# Designing a minibinder against a dihydrodipicolinate synthase family protein

The target is a dihydrodipicolinate synthase family protein from Acidaminococcaceae.

Target sequence: MNKKPYFGRLITAMVTFFHEDGSLNADGTAEFAAWLLDHGSDSILVSGTTGEAPTMTYAEKEELFTKVIARTKGKGQVIVGTGSNNTADVLEMNKLAEKVGADGVLVVGPYYIKPSQEGFYRHYKTIADNTSLPIIIYNVPGRTGSNILPATIARLAHECKNIVAIKEAA

Starting binder: RYIMILLDSNGKVKVKVDGKGENDEEIIKKLVKKLREIKKELKKLGAGKKKLAAAAYDDDDGDYDVIIYIEDEDDDYFDLNN

Structure prediction before any mutation:
Amino acid sequence: MNKKPYFGRLITAMVTFFHEDGSLNADGTAEFAAWLLDHGSDSILVSGTTGEAPTMTYAEKEELFTKVIARTKGKGQVIVGTGSNNTADVLEMNKLAEKVGADGVLVVGPYYIKPSQEGFYRHYKTIADNTSLPIIIYNVPGRTGSNILPATIARLAHECKNIVAIKEAA
Amino acid sequence: RYIMILLDSNGKVKVKVDGKGENDEEIIKKLVKKLREIKKELKKLGAGKKKLAAAAYDDDDGDYDVIIYIEDEDDDYFDLNN
């Protein structure tokens, strides 16, 4: 029986490196991830919903995640960002996260769309039902334009054993 | 520097602060309030024994990264002395 991994106090969202010609620098990114875990980070987040992550292809994400996870093995845990406005896209990216051996997924609430609390519930419930990975809900009303309320959080955490944490923007 | 808050299965609050920040008291109050709101809703669902823990890490820019864990009563993943 596997226990849920402890992600710690500090989950560091890291930038993805690219070479001067614009190609993905997965090796450099993996080295930096290892450095972060050696220098105070308890876990790292790769390909979050901010920055350049939405522009990578599936193949680039697979290469990046694979190399980061391999390089950081034994140093700490790797969480991959899989959030999207489209539930089906999140399911696909979560399957990639499972394939590459991620320790968990961070799922930002749908952004630019203002779902009802029931809409949030159905989105996350479907996601949780379709992965065994630990899920961190990412609630950032300042970017998403909407807020996931305590009642919805409680409902999801009660019903979905793999929803283990909420990351809040300060 | 960081602030850690545990709201245990019985509703008791424990706080650990590593370092000193000007707004620590206000941040702790906001986090405890948030944890209690979630706990209240969990109690309505028959899950009031779940433990809640918050970690707020203050970077050099003065912002806090906050993560709130919701754990089963028997789990010991979160320890204030770490």

All structures and binding outcomes described here are computed predictions, not experimental measurements.

1. The first variant changes binder Ala47 to Ser, in a loop against the target's His158, and Ala55 to Val, in strand 3 against the target's Arg9. It outperforms the starting design in silico and becomes the incumbent. Ser47 hydrogen-bonds to His158, while Val55 keeps the packing on Arg9. The added hydroxyl and the larger nonpolar surface are both plausible contributors.

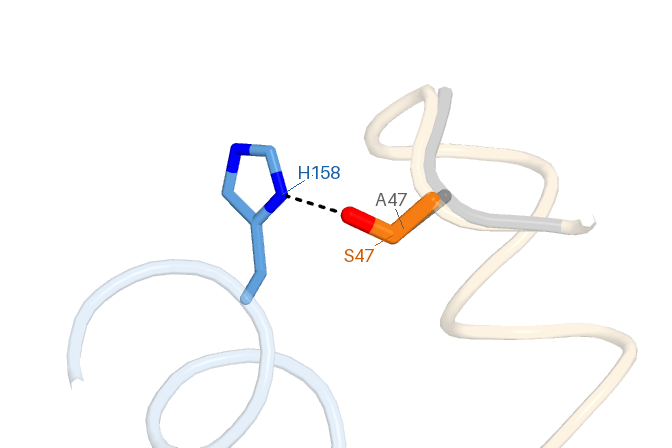
Ala47 to Ser beside target His158, with the old side chain gray, the new one orange and target residues blue. Here and below, any dashes link polar atoms that lie close in one sampled model; a bond that most other predictions lack is treated as absent in the text.

2. Four binder mutations come together: Leu42 to Ala, Val55 to Gln, Ile67 to Val and Ile70 to Leu. Leu42, in helix 1, rests on target Ala154, and Val55 on Arg9. In strand 4, Ile67 touches target Ile11 and Ala165, and Ile70 touches Ala157 and Ile166. The variant underperforms badly in silico and is discarded. Ala42 scarcely reaches Ala154, Gln55 hydrogen-bonds to the target's Gly8 backbone, Val67 shifts to Lys167, and Leu70 trades Ile166 for neighboring residues. Disturbed hydrophobic packing is a likely cause.

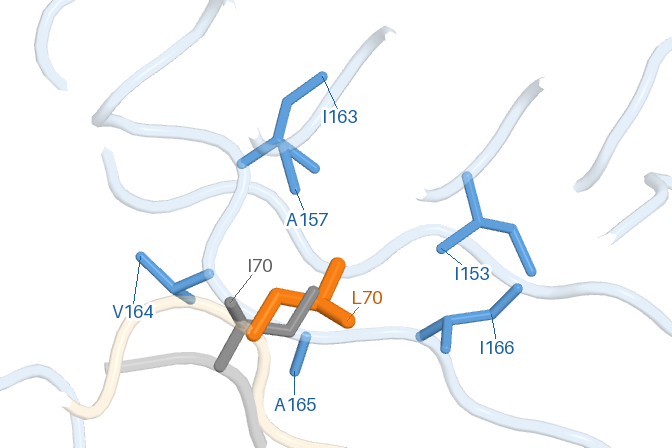
Ile70 to Leu among target Ile153, Ala157, Val164, Ala165 and Ile166.

3. The binder's Lys50 goes to His, Tyr57 to Phe and Ile67 to Gln. Lys50 grazes target Ala157 and His158, Tyr57 packs on Leu10, and Ile67 meets Ile11 and Ala165. In silico, this variant underperforms the incumbent by a wide margin and is dropped. His50 has no stable contact, and Phe57 lies on target Arg9 and Leu10. Gln67 bonds to the Arg9 backbone but leaves Ala165, suggesting that an amide is a poor substitute on this nonpolar patch.

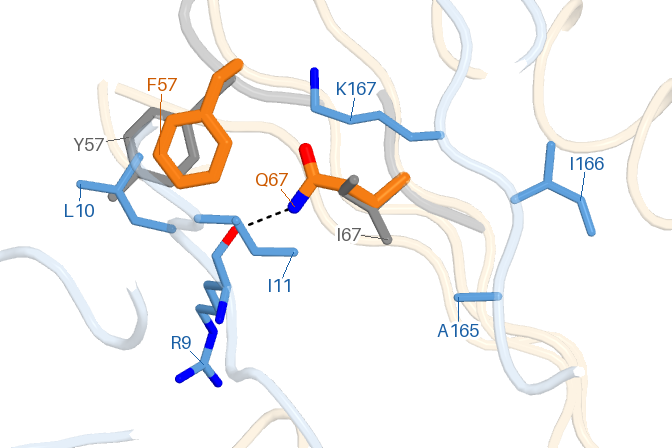
Ile67 to Gln and Tyr57 to Phe near target Arg9, Leu10, Ile11 and Ala165.

4. This variant takes binder Leu42 to Lys, Leu45 to Ile and Asn82 to Thr. Both leucines cover target Ala154, Leu45 also reaches Arg155 and His158, and the terminal Asn82 bonds through its backbone to Arg9. It underperforms severely in silico, so the incumbent stays. Thr82 adds hydrogen bonding to Arg9, but Ile45 loses Arg155 and Lys42 brings a charge against Ala154. The cost of sheltering that charge from water may outweigh the gain.

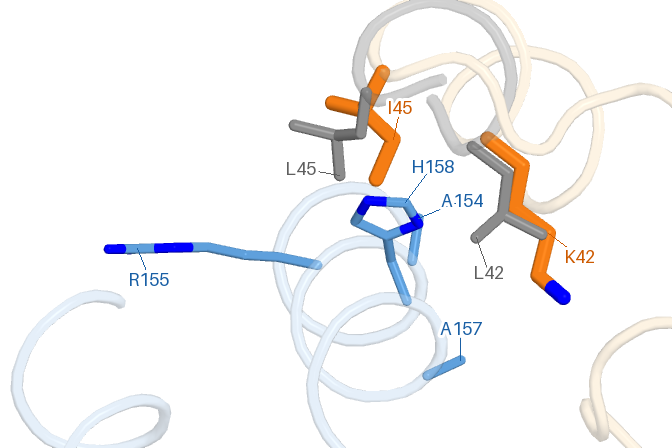
Leu45 to Ile and Leu42 to Lys facing target Ala154, Arg155 and His158.

5. Next come binder Arg1 to Gly, Gly19 to Asp and Lys20 to Pro, all in loops, with Glu26 to Lys in helix 1. None of the original residues has a lasting target contact. The variant outperforms the incumbent in silico and replaces it. The new residues also stay off the target, so their contacts do not explain the result. Elsewhere, binder Asp65 gains a salt bridge to target Lys167, and binder Lys50 approaches the like-charged Lys161. An indirect effect on the binder's shape is possible.

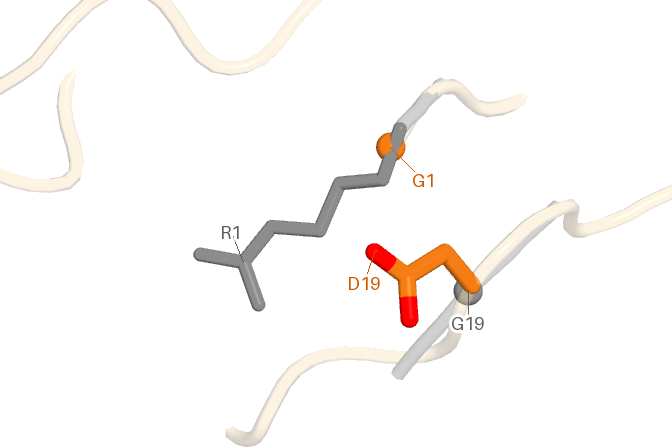
Arg1 to Gly and Gly19 to Asp, with no target residue near enough to draw.

6. In the binder's strands, Met4 goes to Asp, Val55 to Ala, Tyr57 to Lys and Val66 to Ala. The first three pack on target Arg9, Tyr57 also touches Leu10, and Val66 both packs on and pairs backbones with Glu168. The variant matches the incumbent in silico and is not adopted. Asp4 forms a salt bridge with Arg9, Ala55 still touches it, Lys57 disengages, and Ala66 keeps only its backbone bond. Either the changes offset one another or these side chains matter little.

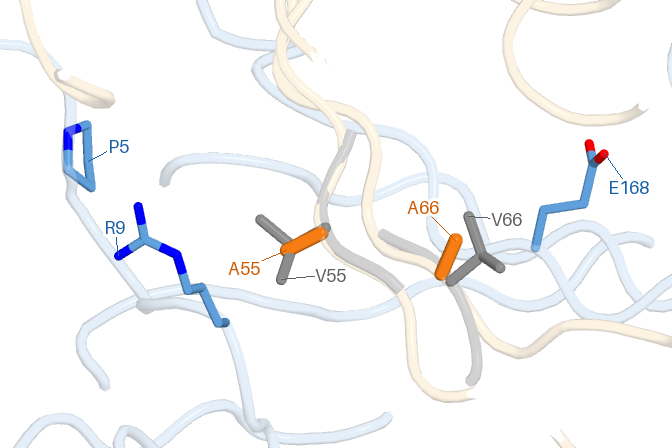
Val66 to Ala and Val55 to Ala, with target Pro5, Arg9 and Glu168.

7. The binder mutations are Glu37 to Trp, Leu42 to Arg, Lys50 to Glu and Asp76 to Asn. Glu37 lies on target Pro150, Leu42 on Ala154, and Lys50 near Lys161, while Asp76 is free of the target. This combination underperforms in silico and is set aside. Trp37 and Arg42 retain the old partners, and neither Glu50 nor Asn76 engages. Removing a possible repulsion at position 50 brings no net benefit, perhaps because a charge again sits against the methyl group of Ala154.

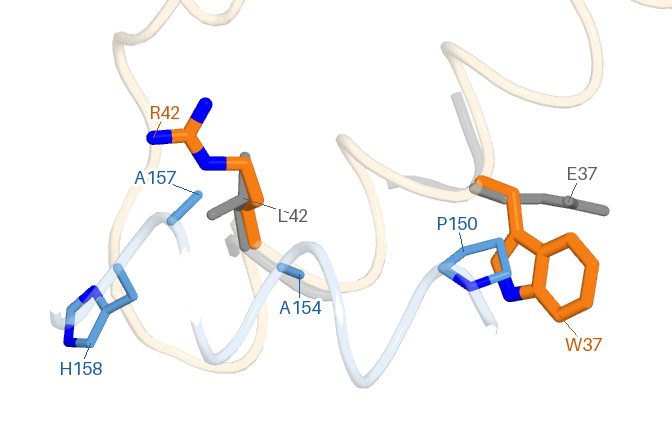
Leu42 to Arg and Glu37 to Trp, with target Pro150, Ala154, Ala157 and His158.

8. Two binder loop residues change, Asp76 to Glu and Tyr77 to Glu. Asp76 has no steady partner, whereas Tyr77 pairs backbones with target Lys4 and packs on Pro5 and Tyr6. The result is a virtual tie in silico, and the incumbent remains. Glu76 packs on target Lys3, Glu77 only brushes it, and binder Phe78 picks up Lys4. The loop seems able to exchange one set of contacts for another.

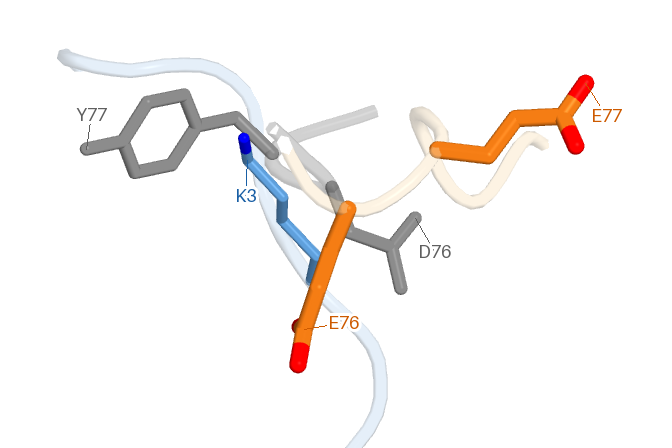
Tyr77 to Glu and Asp76 to Glu near target Lys3, with the old binder superimposed on the new pose.

9. Binder Leu42 to His is combined with Lys50 to Leu and Ile68 to Tyr. Leu42 covers target Ala154, Lys50 sits near Lys161, and Ile68 packs on Ile166 while hydrogen-bonding to its backbone. The variant underperforms in silico and is not kept. His42 moves to target His158, Leu50 makes no lasting contact, and Tyr68 keeps the backbone bond but packs on Glu168 instead. Losing aliphatic contact with Ala154 and Ile166 probably contributes.

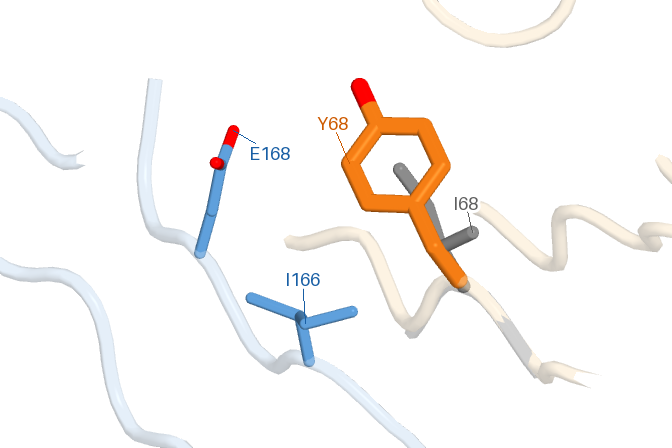
Ile68 to Tyr beside target Ile166 and Glu168.

10. Here binder Met4 goes to Glu and Asp79 to Tyr. Met4 packs on target Arg9, and Asp79, in the terminal loop, skims Lys3 and Arg9. In silico the variant is level with the incumbent, which is retained. Glu4 adds a salt bridge to Arg9, Tyr79 hardly touches that residue, and binder Asn82 loses its bond to it. As with Asp4, the ion pair yields no net advantage, possibly because water competes for both charges.

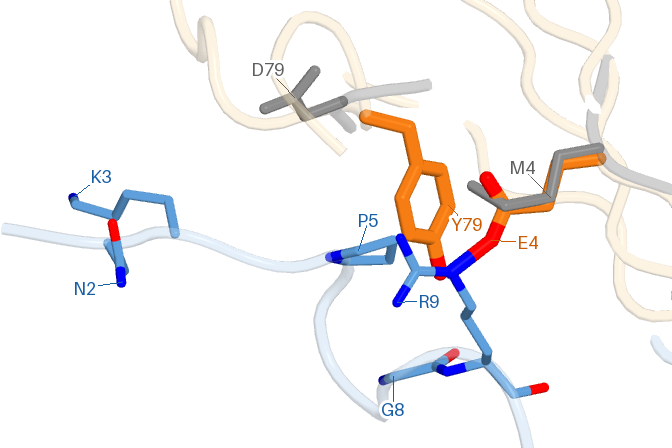
Asp79 to Tyr and Met4 to Glu, with target Lys3, Pro5, Gly8 and Arg9.

11. The binder receives Gly21 to Lys and Leu80 to Ile in loops, and Leu35 to Met in helix 1. None of these positions holds a steady target contact. The variant performs comparably in silico and is not carried forward. The replacements also stay clear of the target, and conservative swaps at 35 and 80 plausibly leave the fold much as it was.

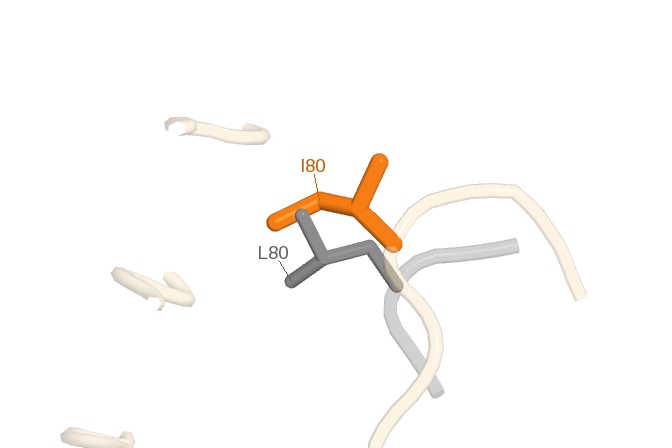
Leu80 to Ile, with no target residue within drawing range.

12. This variant changes binder Tyr2 to His, Ile70 to Gln and Asp79 to His. Tyr2 packs on target Arg9, Asp79 grazes Lys3 and Arg9, and Ile70 rests on Ala157 and Ile166 while pairing backbones with Val164. It underperforms in silico, leaving the incumbent in place. Both histidines barely reach Arg9. Gln70 keeps the backbone pairing and adds a bond to the target's Ile163 backbone, but like Leu70 it loses Ile166. Isoleucine's shape may suit this hydrophobic site better than either.

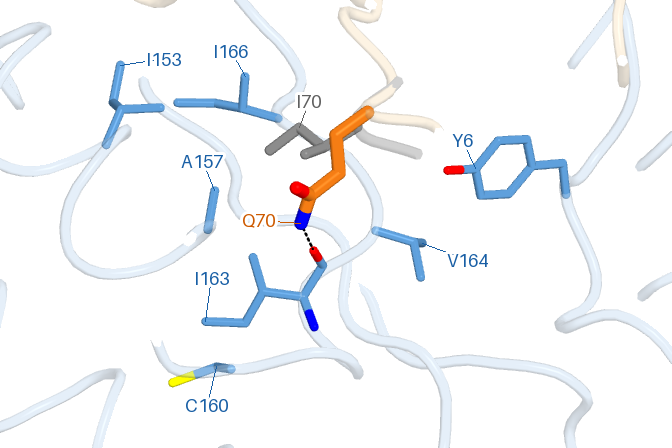
Ile70 to Gln among target Ile153, Ala157, Ile163, Val164 and Ile166.

13. Binder Met4 to Ala accompanies Asp18 to Lys, in strand 2, and Leu80 to Ile. Of the old residues, only Met4 has a steady target contact, with Arg9. The variant outperforms in silico and becomes the new incumbent. Ala4 nearly lets go of Arg9, Lys18 has no partner, and the Ile80 backbone bonds to Arg9 as Asn82 releases it. Binder Tyr69 gains a bond to the target's Phe7 backbone, and Ile67 moves from Lys167 to Ala165. Ile80 brought no gain in variant 11, so the other mutations, or the combination, may let the interface settle better.

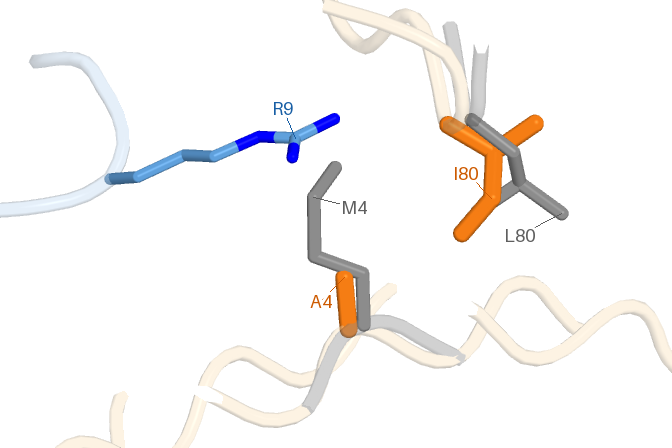
Met4 to Ala and Leu80 to Ile around target Arg9.

14. The binder's Ile38 goes to Leu, Val55 to Glu, Val66 to Trp and Ile67 to Tyr. Ile38 packs on target Pro150 and Ile153, Val55 on Arg9, Val66 on Glu168, and Ile67 on Ala165. The variant underperforms heavily in silico and is rejected. Leu38 exchanges Pro150 for Ala154, Glu55 forms a salt bridge with Arg9, Trp66 extends to Ala170, and Tyr67 leaves Ala165 for Ile11, Ile136 and Lys167. Binder Tyr69 loses its bonds to the target's Phe7 and Gly8 backbone, suggesting that the bulky rings displace strand 4.

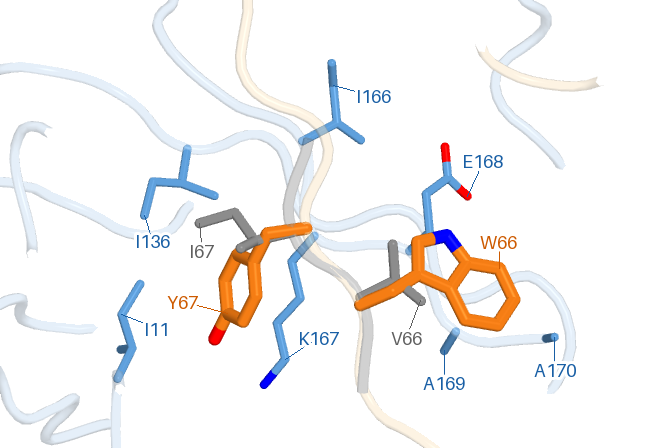
Ile67 to Tyr and Val66 to Trp near target Ile11, Ile136, Lys167, Glu168 and Ala170.

15. Binder Leu42 to Trp and Ile67 to Met replace the residues lying on target Ala154 and Ala165, respectively. In silico the pair underperforms by a large margin, and the incumbent stands. Trp42 packs on target Ala154 and Ala157 and bonds to the Ala154 backbone, while Met67 adds Ile11, Ile136 and Lys167. However, binder Glu41 loses target Pro150, and the bonds from binder Leu45 to His158 and Tyr69 to Phe7 disappear. Both replacements are hydrophobic, so shape probably matters here as well as polarity.

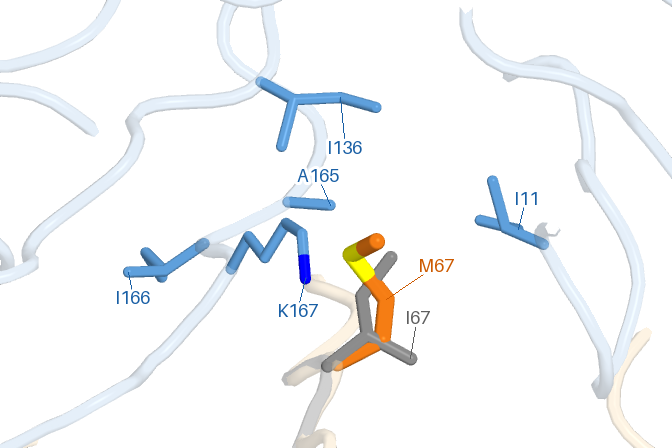
Ile67 to Met among target Ile11, Ile136, Ala165, Ile166 and Lys167.

16. The binder mutations are Tyr2 to Gln, Lys34 to Glu, Glu41 to Tyr and Leu45 to Lys. Tyr2 packs on and hydrogen-bonds to target Arg9, and Lys34 touches Pro150 and forms a salt bridge with Glu168. Glu41 lies on target Pro150 and Ala151, and Leu45 on Ala154, Arg155 and His158. The variant roughly equals the incumbent in silico and is not adopted. Gln2 disengages and Glu34 faces the like-charged Glu168, but Tyr41 keeps both partners and Lys45 retains Arg155 and His158. These positions appear tolerant, although compensation among them is possible.

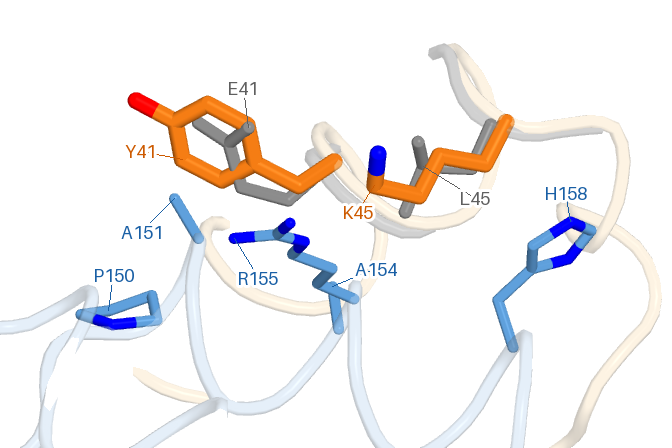
Leu45 to Lys and Glu41 to Tyr along target Pro150, Ala151, Ala154, Arg155 and His158.

The best design is variant 13, which also carries the mutations of variants 1 and 5. It far outperforms the starting binder in silico, and its interface is predicted with confidence.

Final binder: GYIAILLDSNGKVKVKVKDPGENDEKIIKKLVKKLREIKKELKKLGSGKKKLAAVAYDDDDGDYDVIIYIEDEDDDYFDINN

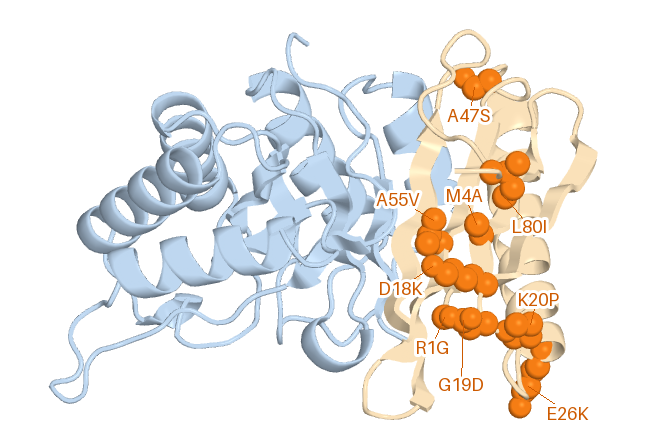
The final complex, with the target pale blue, the binder pale orange and side chains that differ from the start as orange spheres.

The predictions favor a binder that pairs a strand with the target's Val164, Ile166 and Glu168 backbone and lays a helix along target Pro150 to His158. In the strand, they favor Ile67 against target Ala165, Ile68 and Ile70 against Ile166, and Tyr69 bonding to the Phe7 and Gly8 backbone. In the helix, they favor medium-sized aliphatic side chains, with Ile38 on target Pro150 and Ile153, and Leu42 on Ala154. Every variant that replaces binder Leu42, Ile67 or Ile70 underperforms, although none changes one of them alone.

Around that core, the preferred design has Ser47 bonding to target His158 and small nonpolar residues at binder positions 4 and 55 beside Arg9. Binder positions 2, 34, 41, 76 and 77 appear more permissive. The predictions argue against charged, polar, undersized or bulky residues on target Ala154, against reshaping the strand's isoleucines, and against trading close aliphatic packing for extra contacts or salt bridges to Arg9.